# Reshaping a nanobody interface on a Rhizobium DUF2591 protein

The target, a DUF2591 domain-containing protein from Rhizobium (possibly one domain of it): MNIVDVIKDLNSANEGTRVLDEQLAQLLGWARRTKSLSDVSKGEKKAKEPWHSGDSPDPRKVPFYTSNLGHAFQFAEELCPRARLGSSWEDRRGSARINDDRYVQAATPQIALCIAALMTAMRGGLFSQPSS

The starting nanobody: QVQLQESGGGVVGPGGSLRLACAFSGRDIVVVRLAWFRQTPGEERDFVAAIRLVRGRTSYGDFVEGRFTITRDNAKNTVNLQMNFLKPEDTADYYCAARSPDSSGDEYDYWGQGTQVTVSS

In silico complex, binder last:
């Protein structure tokens, strides 16, 4: 999974999903096992390991980043601290803007804000290795 | 793949300090979390500390009790563990670990070879 593919999935989505929320969480450093202790089919788990945010040893629920606007703002603040953040509905579509960047359009304001945050973080080099 | 190499282990008296370093390298892989674990023979690995790429957020195992500090130096591709007020109970092999966003099994994908810390009375 890479950040460009996550952005493509977000752009293609008609609504928020737990799969998208979990992809965003993993970019923030959240972790769990993706396969259960027993495998019934290709890739889906039978017993879920709890999620851990990486800033606490305790298990926590992944926020609903792509379907809850408050959680989407948490995601954006995590990636872009002290940034100006805005999101709105625009004719049944979501729109979002971070600082003075171009507006981002998506199916919902939550998805648009998540995309905008990822794009801003990429432009700022957050997910790049240092050049030395 | 990500390669991890620990250094800085050694022997120190009780109450002493050590600074562990972990150099990491890898092409085309984003490391979203780095951690230290420790292990004594015959026991499972204990979580010591972790630091996330995003916001540099940190977490510590309960036994640390404020004595250790994890930091990340992006310019040098290193993560460090400053260990103060060391106790004999801190004697262990210390391992650096890394997570990519694409992990599909264990919480950490990459592990170093370990560095021994011995706190002798």
């Amino acid at each position: 999974m890479n950040i460009v593919d996550v952005i493509k999935d977000l752009n293609s989505a008609n609504e928020g999903t737990r799969v998208l929320d979990e992809q965003l969480a993993q970019l923030l450093g959240w972790a769990r096992r993706t396969k259960s202790l027993s495998d019934v089919s290709k890739g889906e788990k039978k017993a879920k390991e709890p999620w851990h945010s990486g800033d606490s040893p305790d298990p926590r629920k992944v926020p609903f980043y792509t379907s809850n606007l408050g959680h989407a703002f948490q995601f954006a603040e995590e990636l872009c601290p002290r940034a100006r953040l805005g999101s709105s509905w625009e004719d049944r579509r979501g729109s979002a803007r971070i600082n003075d960047d171009r507006y981002v359009q998506a199916a919902t304001p939550q998805i648009a804000l998540c995309i905008a945050a990822l794009m801003t973080a990429m432009r700022g080099g957050l997910f790049s290795q240092p050049s030395s | 793949q990500v390669q991890l190499q620990e250094s800085g282990g050694g022997v120190v008296g009780p109450g002493g300090s050590l600074r562990l370093a972990c150099a990491f390298s890898g092409r085309d892989i984003v490391v979203v979390r780095l951690a230290w674990f420790r292990q004594t023979p015959g026991e499972e690995r204990d979580f010591v500390a972790a630091i996330r790429l995003v916001r540099g957020r940190t977490s510590y195992g309960d036994f640390v009790e404020g004595r250790f500090t994890i930091t990340r130096d992006n310019a040098k591709n290193t993560v460090n563990l400053q260990m103060n007020f060391l106790k004999p109970e801190d004697t262990a092999d210390y391992y650096c670990a890394a997570r990519s966003p694409d992990s599909s099994g264990d919480e950490y994908d990459y592990w170093g070879q370990g560095t021994q810390v011995t706190v002798s009375s």

Residues are numbered sequentially along each chain, not by an antibody scheme. Nothing was measured in a lab: every structure and outcome came from computational prediction.

The site combined the target's N-terminus, a helix running into a strand (Leu27 to Ala31), the Gly54–Asp55 loop, helical Glu78 and Leu79, and Phe127 in the tail. It offered greasy side chains, exposed backbone and acidic groups. Each step changed the incumbent, the best design so far, and was compared with it.

## The N-terminus and central strand

Step 1, Ile29Tyr/Val32Ile/Asp102Val, ranked far worse than the starting design. In CDR1, Val32 had rested on target Leu27 and Gly29, while Ile29 only grazed Gln129. CDR3's Asp102 had hydrogen-bonded to the backbone of target Met1, which a valine side chain cannot do. Lost bonding or added bulk may have mattered, but the variant had no reliable pose to examine.

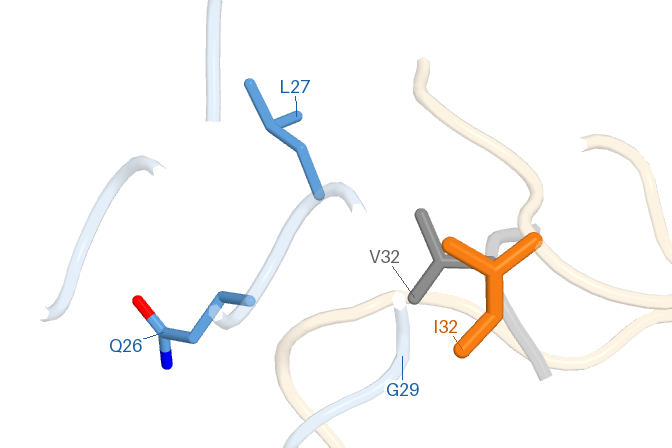
Val32Ile beside target Gln26, Leu27 and Gly29, with the old side chain gray, the new one orange and target residues blue. Dashes in these pictures mark polar contacts in a single prediction; the description keeps to bonds found in a majority of the models.

In step 2, Leu53Gly/Arg99Ile, predicted affinity was much lower. CDR2's Leu53 had leaned on target Phe127, and CDR3's Arg99 had bonded to the backbone of target Trp30 and touched Ala31. Glycine removed one side chain and isoleucine removed the other's hydrogen-bond donors. The model could not place this variant with confidence, and the losses could not be separated.

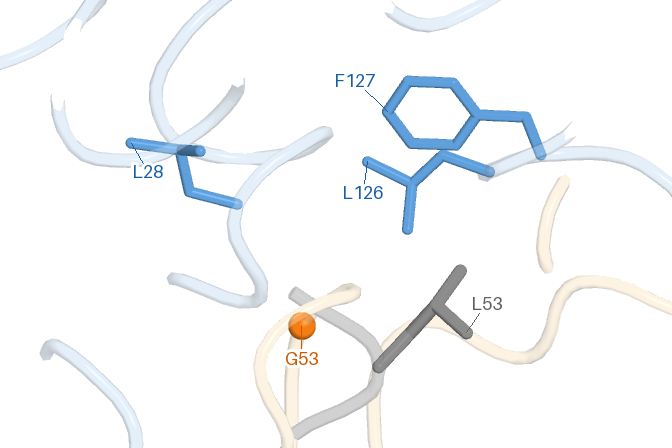
Leu53Gly laid onto the earlier design's pose, near target Leu28, Leu126 and Phe127.

Step 3, Arg33Trp/Arg52Lys, ranked about level, so the starting design stayed. In CDR1, Trp33 kept the arginine's bond to the target Gly29 backbone and lay against Gly29 and Gly54. In CDR2, Lys52 still bonded to the target Leu28 backbone, but lost the bond to Ser53 and switched its salt bridge from Glu78 to Asp55. Binder Arg57 also paired with Asp55, while Ser59 lost its contacts. Gains and losses apparently balanced.

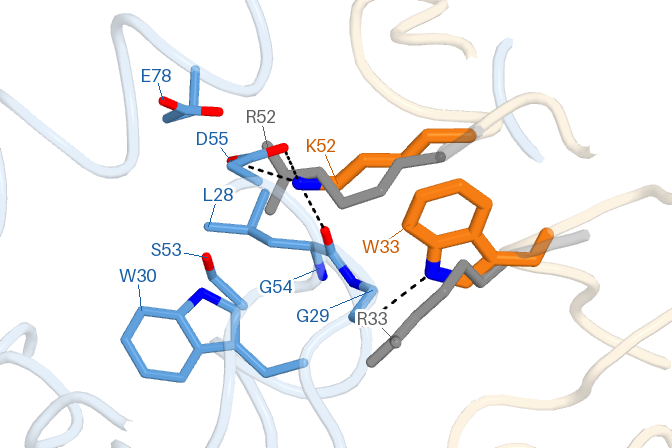
Arg33Trp and Arg52Lys among target Leu28, Gly29, Ser53, Gly54, Asp55 and Glu78.

## The tail around Phe127

Step 4, Val30Thr/Leu53Met/Asp106Gly, ranked better and became the incumbent. Like the valine, CDR1's Thr30 sat against target Phe127, but it also touched Asn2 and hydrogen-bonded to the Ile3 backbone. Threonine offers valine's shape plus a hydroxyl, a plausible fit where a ring adjoins exposed backbone. Met53 only brushed the tail, and CDR3 position 106 stayed peripheral.

The pose also shifted. Binder Arg33 traded its bond to target Gly29 for a salt bridge with Asp55, and Arg52 left target Leu28. No single change could be credited.

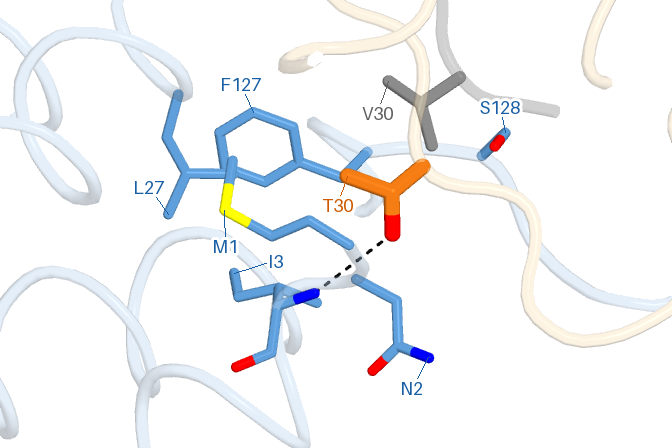
Val30Thr near target Met1, Asn2, Ile3 and Phe127.

Step 5, Ile29Lys/Met53Ser, left predicted affinity essentially unchanged and was not kept. Lys29, like the isoleucine, merely skimmed the target's tail. Ser53 replaced methionine's glancing contacts with a hydrogen bond to the target Leu126 backbone, while binder Thr30 lost touch with Asn2. Neither position seemed to require a hydrophobic side chain.

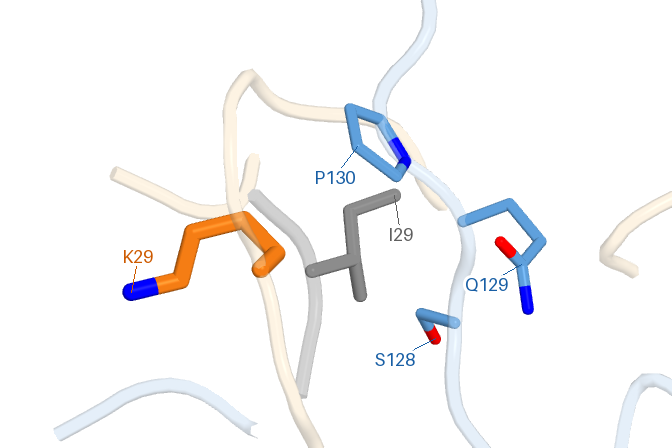
Ile29Lys beside target Ser128, Gln129 and Pro130.

## Glu78 and the strand's edge

Step 6, Val32Ile/Arg55Gln/Arg99Tyr, ranked far below the incumbent. CDR2's Arg55 had formed a salt bridge with target Glu78 and touched Pro81, and Arg99 now bonded to the target Gly29 backbone. Glutamine lacks the charge, tyrosine lacks arginine's flexible reach, and isoleucine added bulk facing target Leu27. With no trustworthy pose, any of these could have been responsible.

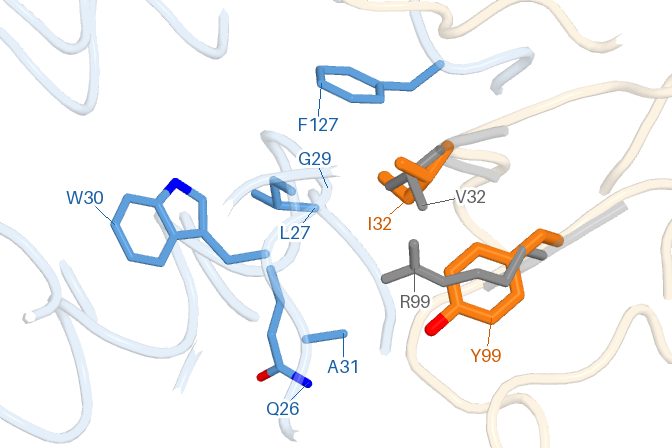
Val32Ile and Arg99Tyr near target Leu27, Gly29, Trp30 and Ala31.

With step 7, Arg55Ser/Gly105Ser, predicted affinity was far lower. Short, neutral Ser55 made no lasting target contact, giving up Glu78 and Pro81. In CDR3, where Gly105 had barely reached the strand, Ser105 gained a backbone-to-backbone bond with target Arg32. The lost salt bridge was the likelier cause, although replacing a flexible glycine may also have cost something.

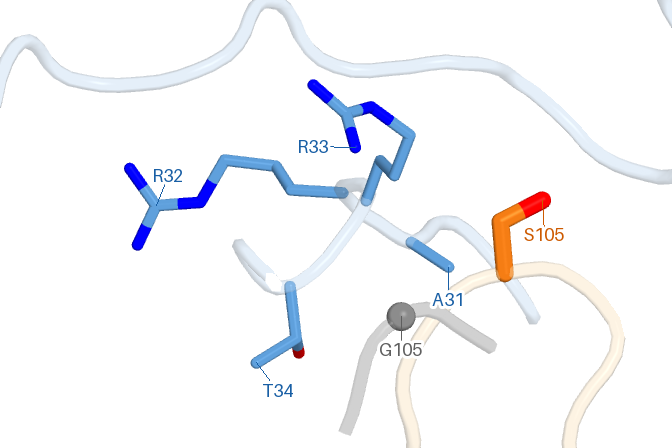
Gly105Ser alongside target Ala31, Arg32, Arg33 and Thr34.

Step 8, Arg27Leu/Val32Ile/Gly105Glu, ranked much worse. CDR1 position 27 went from no stable contact to grazing target Pro130. Ile32 kept target Leu27 but exchanged Gly29 for Phe127, and Glu105 met target His52. Binder Arg33 lost its salt bridge to Asp55 as Arg57 gained one. Val32Ile had now appeared in three large drops, suggesting a tight space, though it was never tested alone.

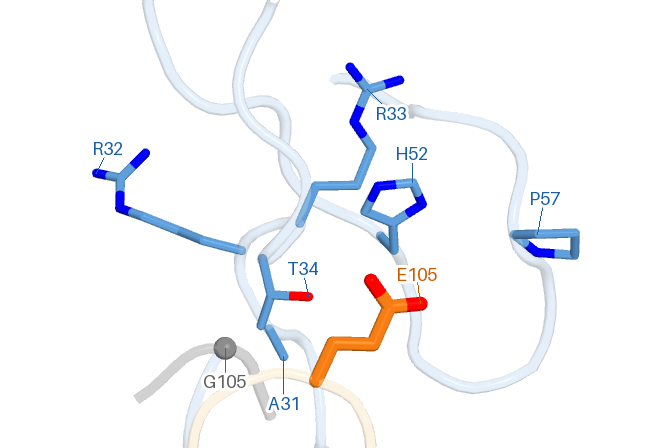
Gly105Glu near target Arg32, Thr34, His52 and Pro57.

## CDR1, CDR2 and the Asp55 loop

For step 9, Ile29Leu/Thr30Ala/Arg52Trp, the predicted affinity was much lower. Leu29 remained marginal. Ala30 still touched target Phe127 but lost Asn2 and the Ile3 backbone bond. Trp52 spread over target Gly29, Gly54 and Asp55 in place of the arginine's salt bridge to Asp55, and binder Val54 lost contact with Glu78. Two polar links had gone together, so the cause was ambiguous.

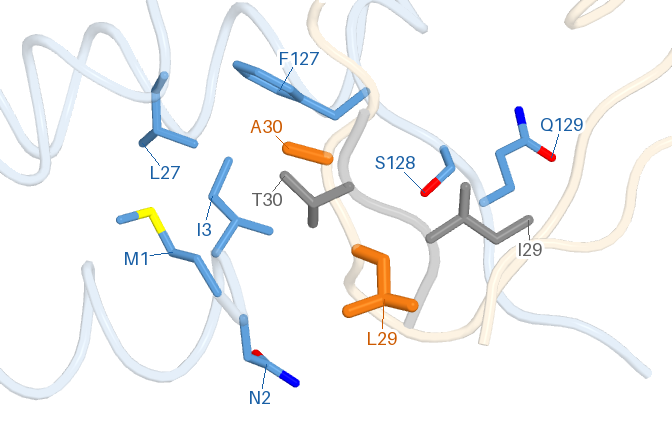
Ile29Leu and Thr30Ala near target Asn2, Ile3, Phe127 and Ser128.

Step 10, Asp28Glu/Gly105Glu, ranked worse. CDR1 position 28 moved from brushing target Asn2 to brushing Pro130. Glu105 made a backbone bond with target Arg32, and binder Glu107 bonded to Thr34. As in step 8, target Asp55 swapped binder Arg33 for Arg57. The contacts did not clearly explain the decline, but extra bonds along this strand had again brought no net benefit.

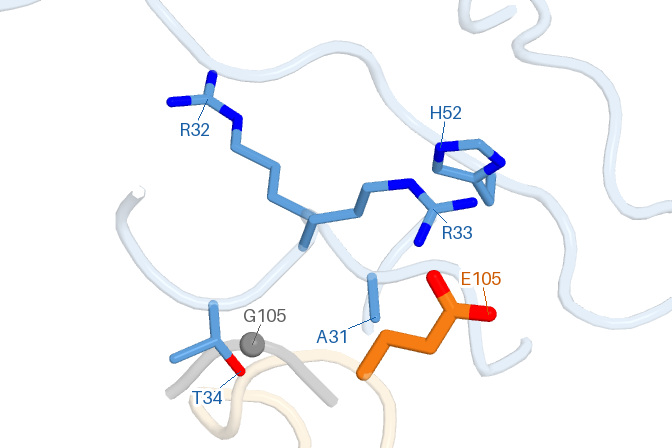
Gly105Glu beside target Arg32, Arg33, Thr34 and His52.

Step 11, Arg27Leu/Met53Tyr, ranked far worse. Arg27 had held no lasting target contact and Met53 only grazed target Leu126 to Ser128, so the old contacts explained little, and no dependable pose emerged. A rigid ring may have crowded a spot that accepted leucine, methionine and serine. Alternatively, Arg27Leu, shared with step 8, may have unsettled CDR1.

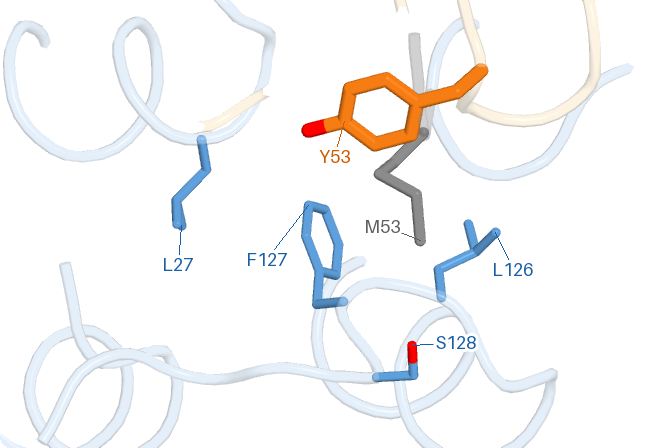
Met53Tyr near target Leu27, Leu126, Phe127 and Ser128.

Predicted affinity was also far lower in step 12, Arg52Glu/Arg57Gln. Arg52 had paired with target Asp55, and Arg57, also in CDR2, had lightly touched Glu78. The changes removed two positive charges and added a negative one facing an acidic patch. Repulsion was a reasonable inference, though the model found no convincing pose.

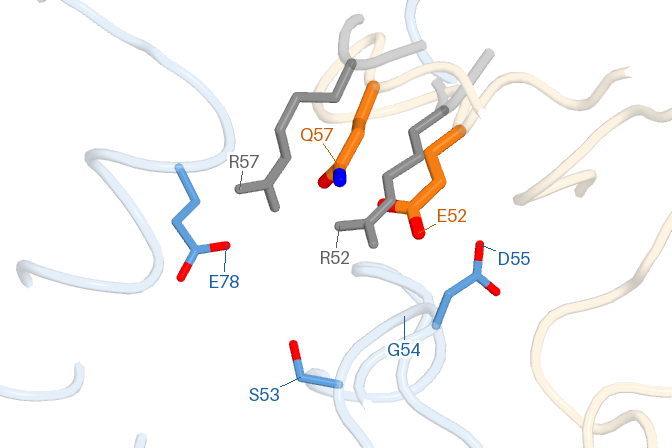
Arg52Glu and Arg57Gln near target Ser53, Gly54, Asp55 and Glu78.

Step 13, Asp28Gln/Arg33Lys, gave higher predicted affinity and became the incumbent. Where Asp28 had barely reached target Asn2, Gln28 settled against Gln129. Lys33 preserved the salt bridge to target Asp55. Since similarly sized glutamate had made no such contact in step 10, a neutral amide may have suited the tail better, although the lysine could also have contributed.

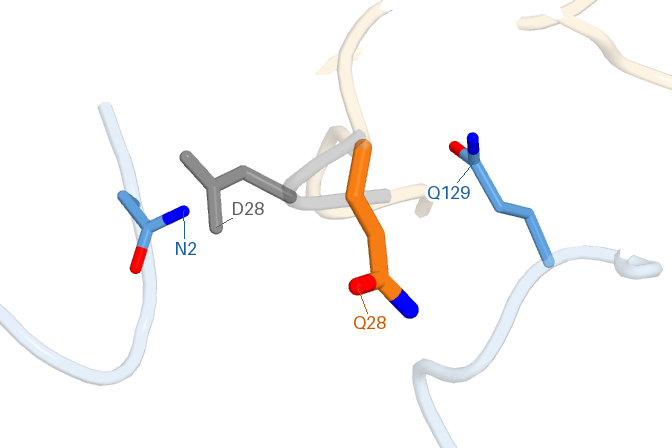
Asp28Gln with target Asn2 and Gln129.

Step 14, Thr30Val/Arg57Lys, ranked worse. Val30 touched target Ile3 but lost the backbone bond and the Phe127 contact, and binder Gln28 came away from Gln129. Position 57 only went from no stable contact to grazing target Asp55. Because valine differs from threonine by a methyl in place of the hydroxyl, this supported a role for that hydroxyl without isolating it.

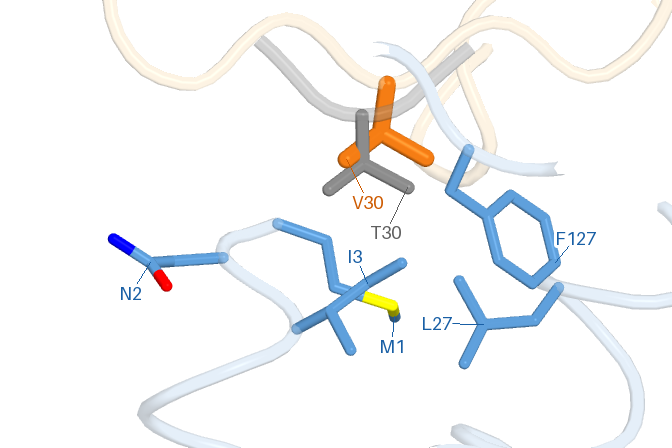
Thr30Val near target Asn2, Ile3, Leu27 and Phe127.

Step 15, Arg52Trp/Tyr108Phe, ranked better and took over as incumbent. Arg52 had touched target Gly54 and formed a salt bridge with Asp55. Trp52 covered Gly29, Gly54 and Asp55 and hydrogen-bonded to Asp55. Glycines leave backbone exposed for a flat ring to lie on, and the indole NH can donate to a carboxylate.

CDR3 position 108 had no lasting target contact before or after, making tryptophan the likelier contributor. Its poor showing in step 9 may have reflected the accompanying changes, particularly Thr30Ala, or the different incumbent.

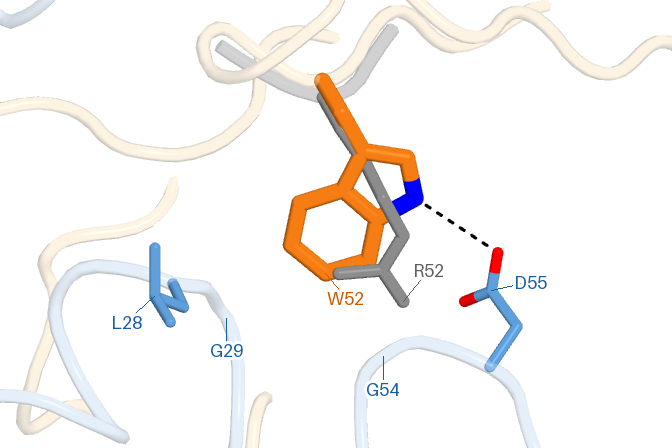
Arg52Trp with target Leu28, Gly29, Gly54 and Asp55.

Step 16, Ile29Asp/Val31Ala, gave much lower predicted affinity and was discarded. These CDR1 residues had only skimmed target Gln129 and Phe127, respectively, so lost contacts hardly explained the drop, and the pose became uncertain. Val31 may have supported the loop's shape, or position 29 may have tolerated an acid less well than lysine.

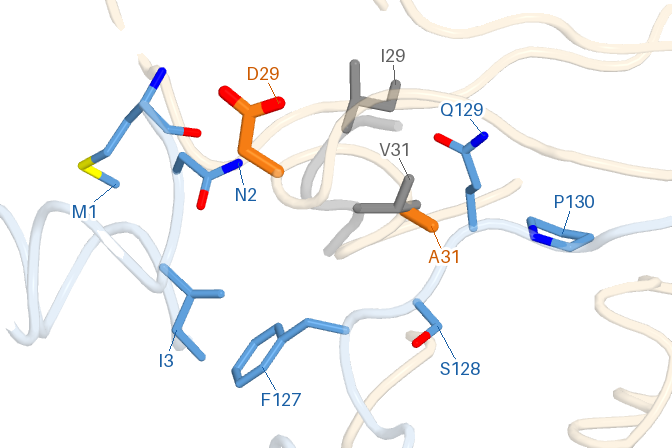
Ile29Asp and Val31Ala laid onto the earlier design's pose, near target Asn2, Phe127, Ser128 and Gln129.

## The whole interface

The best design came from step 15: QVQLQESGGGVVGPGGSLRLACAFSGRQITVVKLAWFRQTPGEERDFVAAIWMVRGRTSYGDFVEGRFTITRDNAKNTVNLQMNFLKPEDTADYYCAARSPDSSGGEFDYWGQGTQVTVSS

It carried Asp28Gln/Val30Thr/Arg33Lys/Arg52Trp/Leu53Met/Asp106Gly/Tyr108Phe and ranked far better than the start, with a confidently predicted interface.

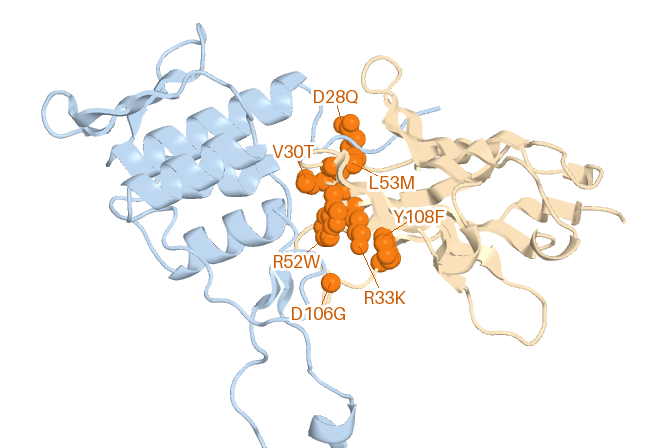
The final complex, target pale blue and binder pale orange, with side chains that differ from the start as orange spheres.

In CDR1, the predictions favored threonine at 30, bridging the target's Ile3 backbone and Phe127, a neutral amide at 28 against Gln129, and compact valine at 32 on Leu27. At the acidic patch, they favored Lys33 paired with target Asp55, Arg55 paired with Glu78, and a flat hydrogen-bond donor, Trp52, over the two target glycines.

Binder Val54, never varied, supplied a hydrophobic contact with target Leu28, Leu79 and Phe127. In CDR3, Arg99 bonded to the target's Gly29 and Trp30 backbone, Pro101 lay against Met1, Gln26 and Leu27, and Asp102 bonded to the Met1 backbone. Framework Arg72 and Asn77 held the backbone of the target's tail.

With the caution that changes always came in groups, the predictions disfavored an acid at binder position 52, losing the hydroxyl at 30, enlarging Val32, glycine or tyrosine at 53, and replacing Arg55, Arg99 or Gly105. Lightly contacting CDR1 residues such as Arg27 and Val31 also could not be assumed free to change.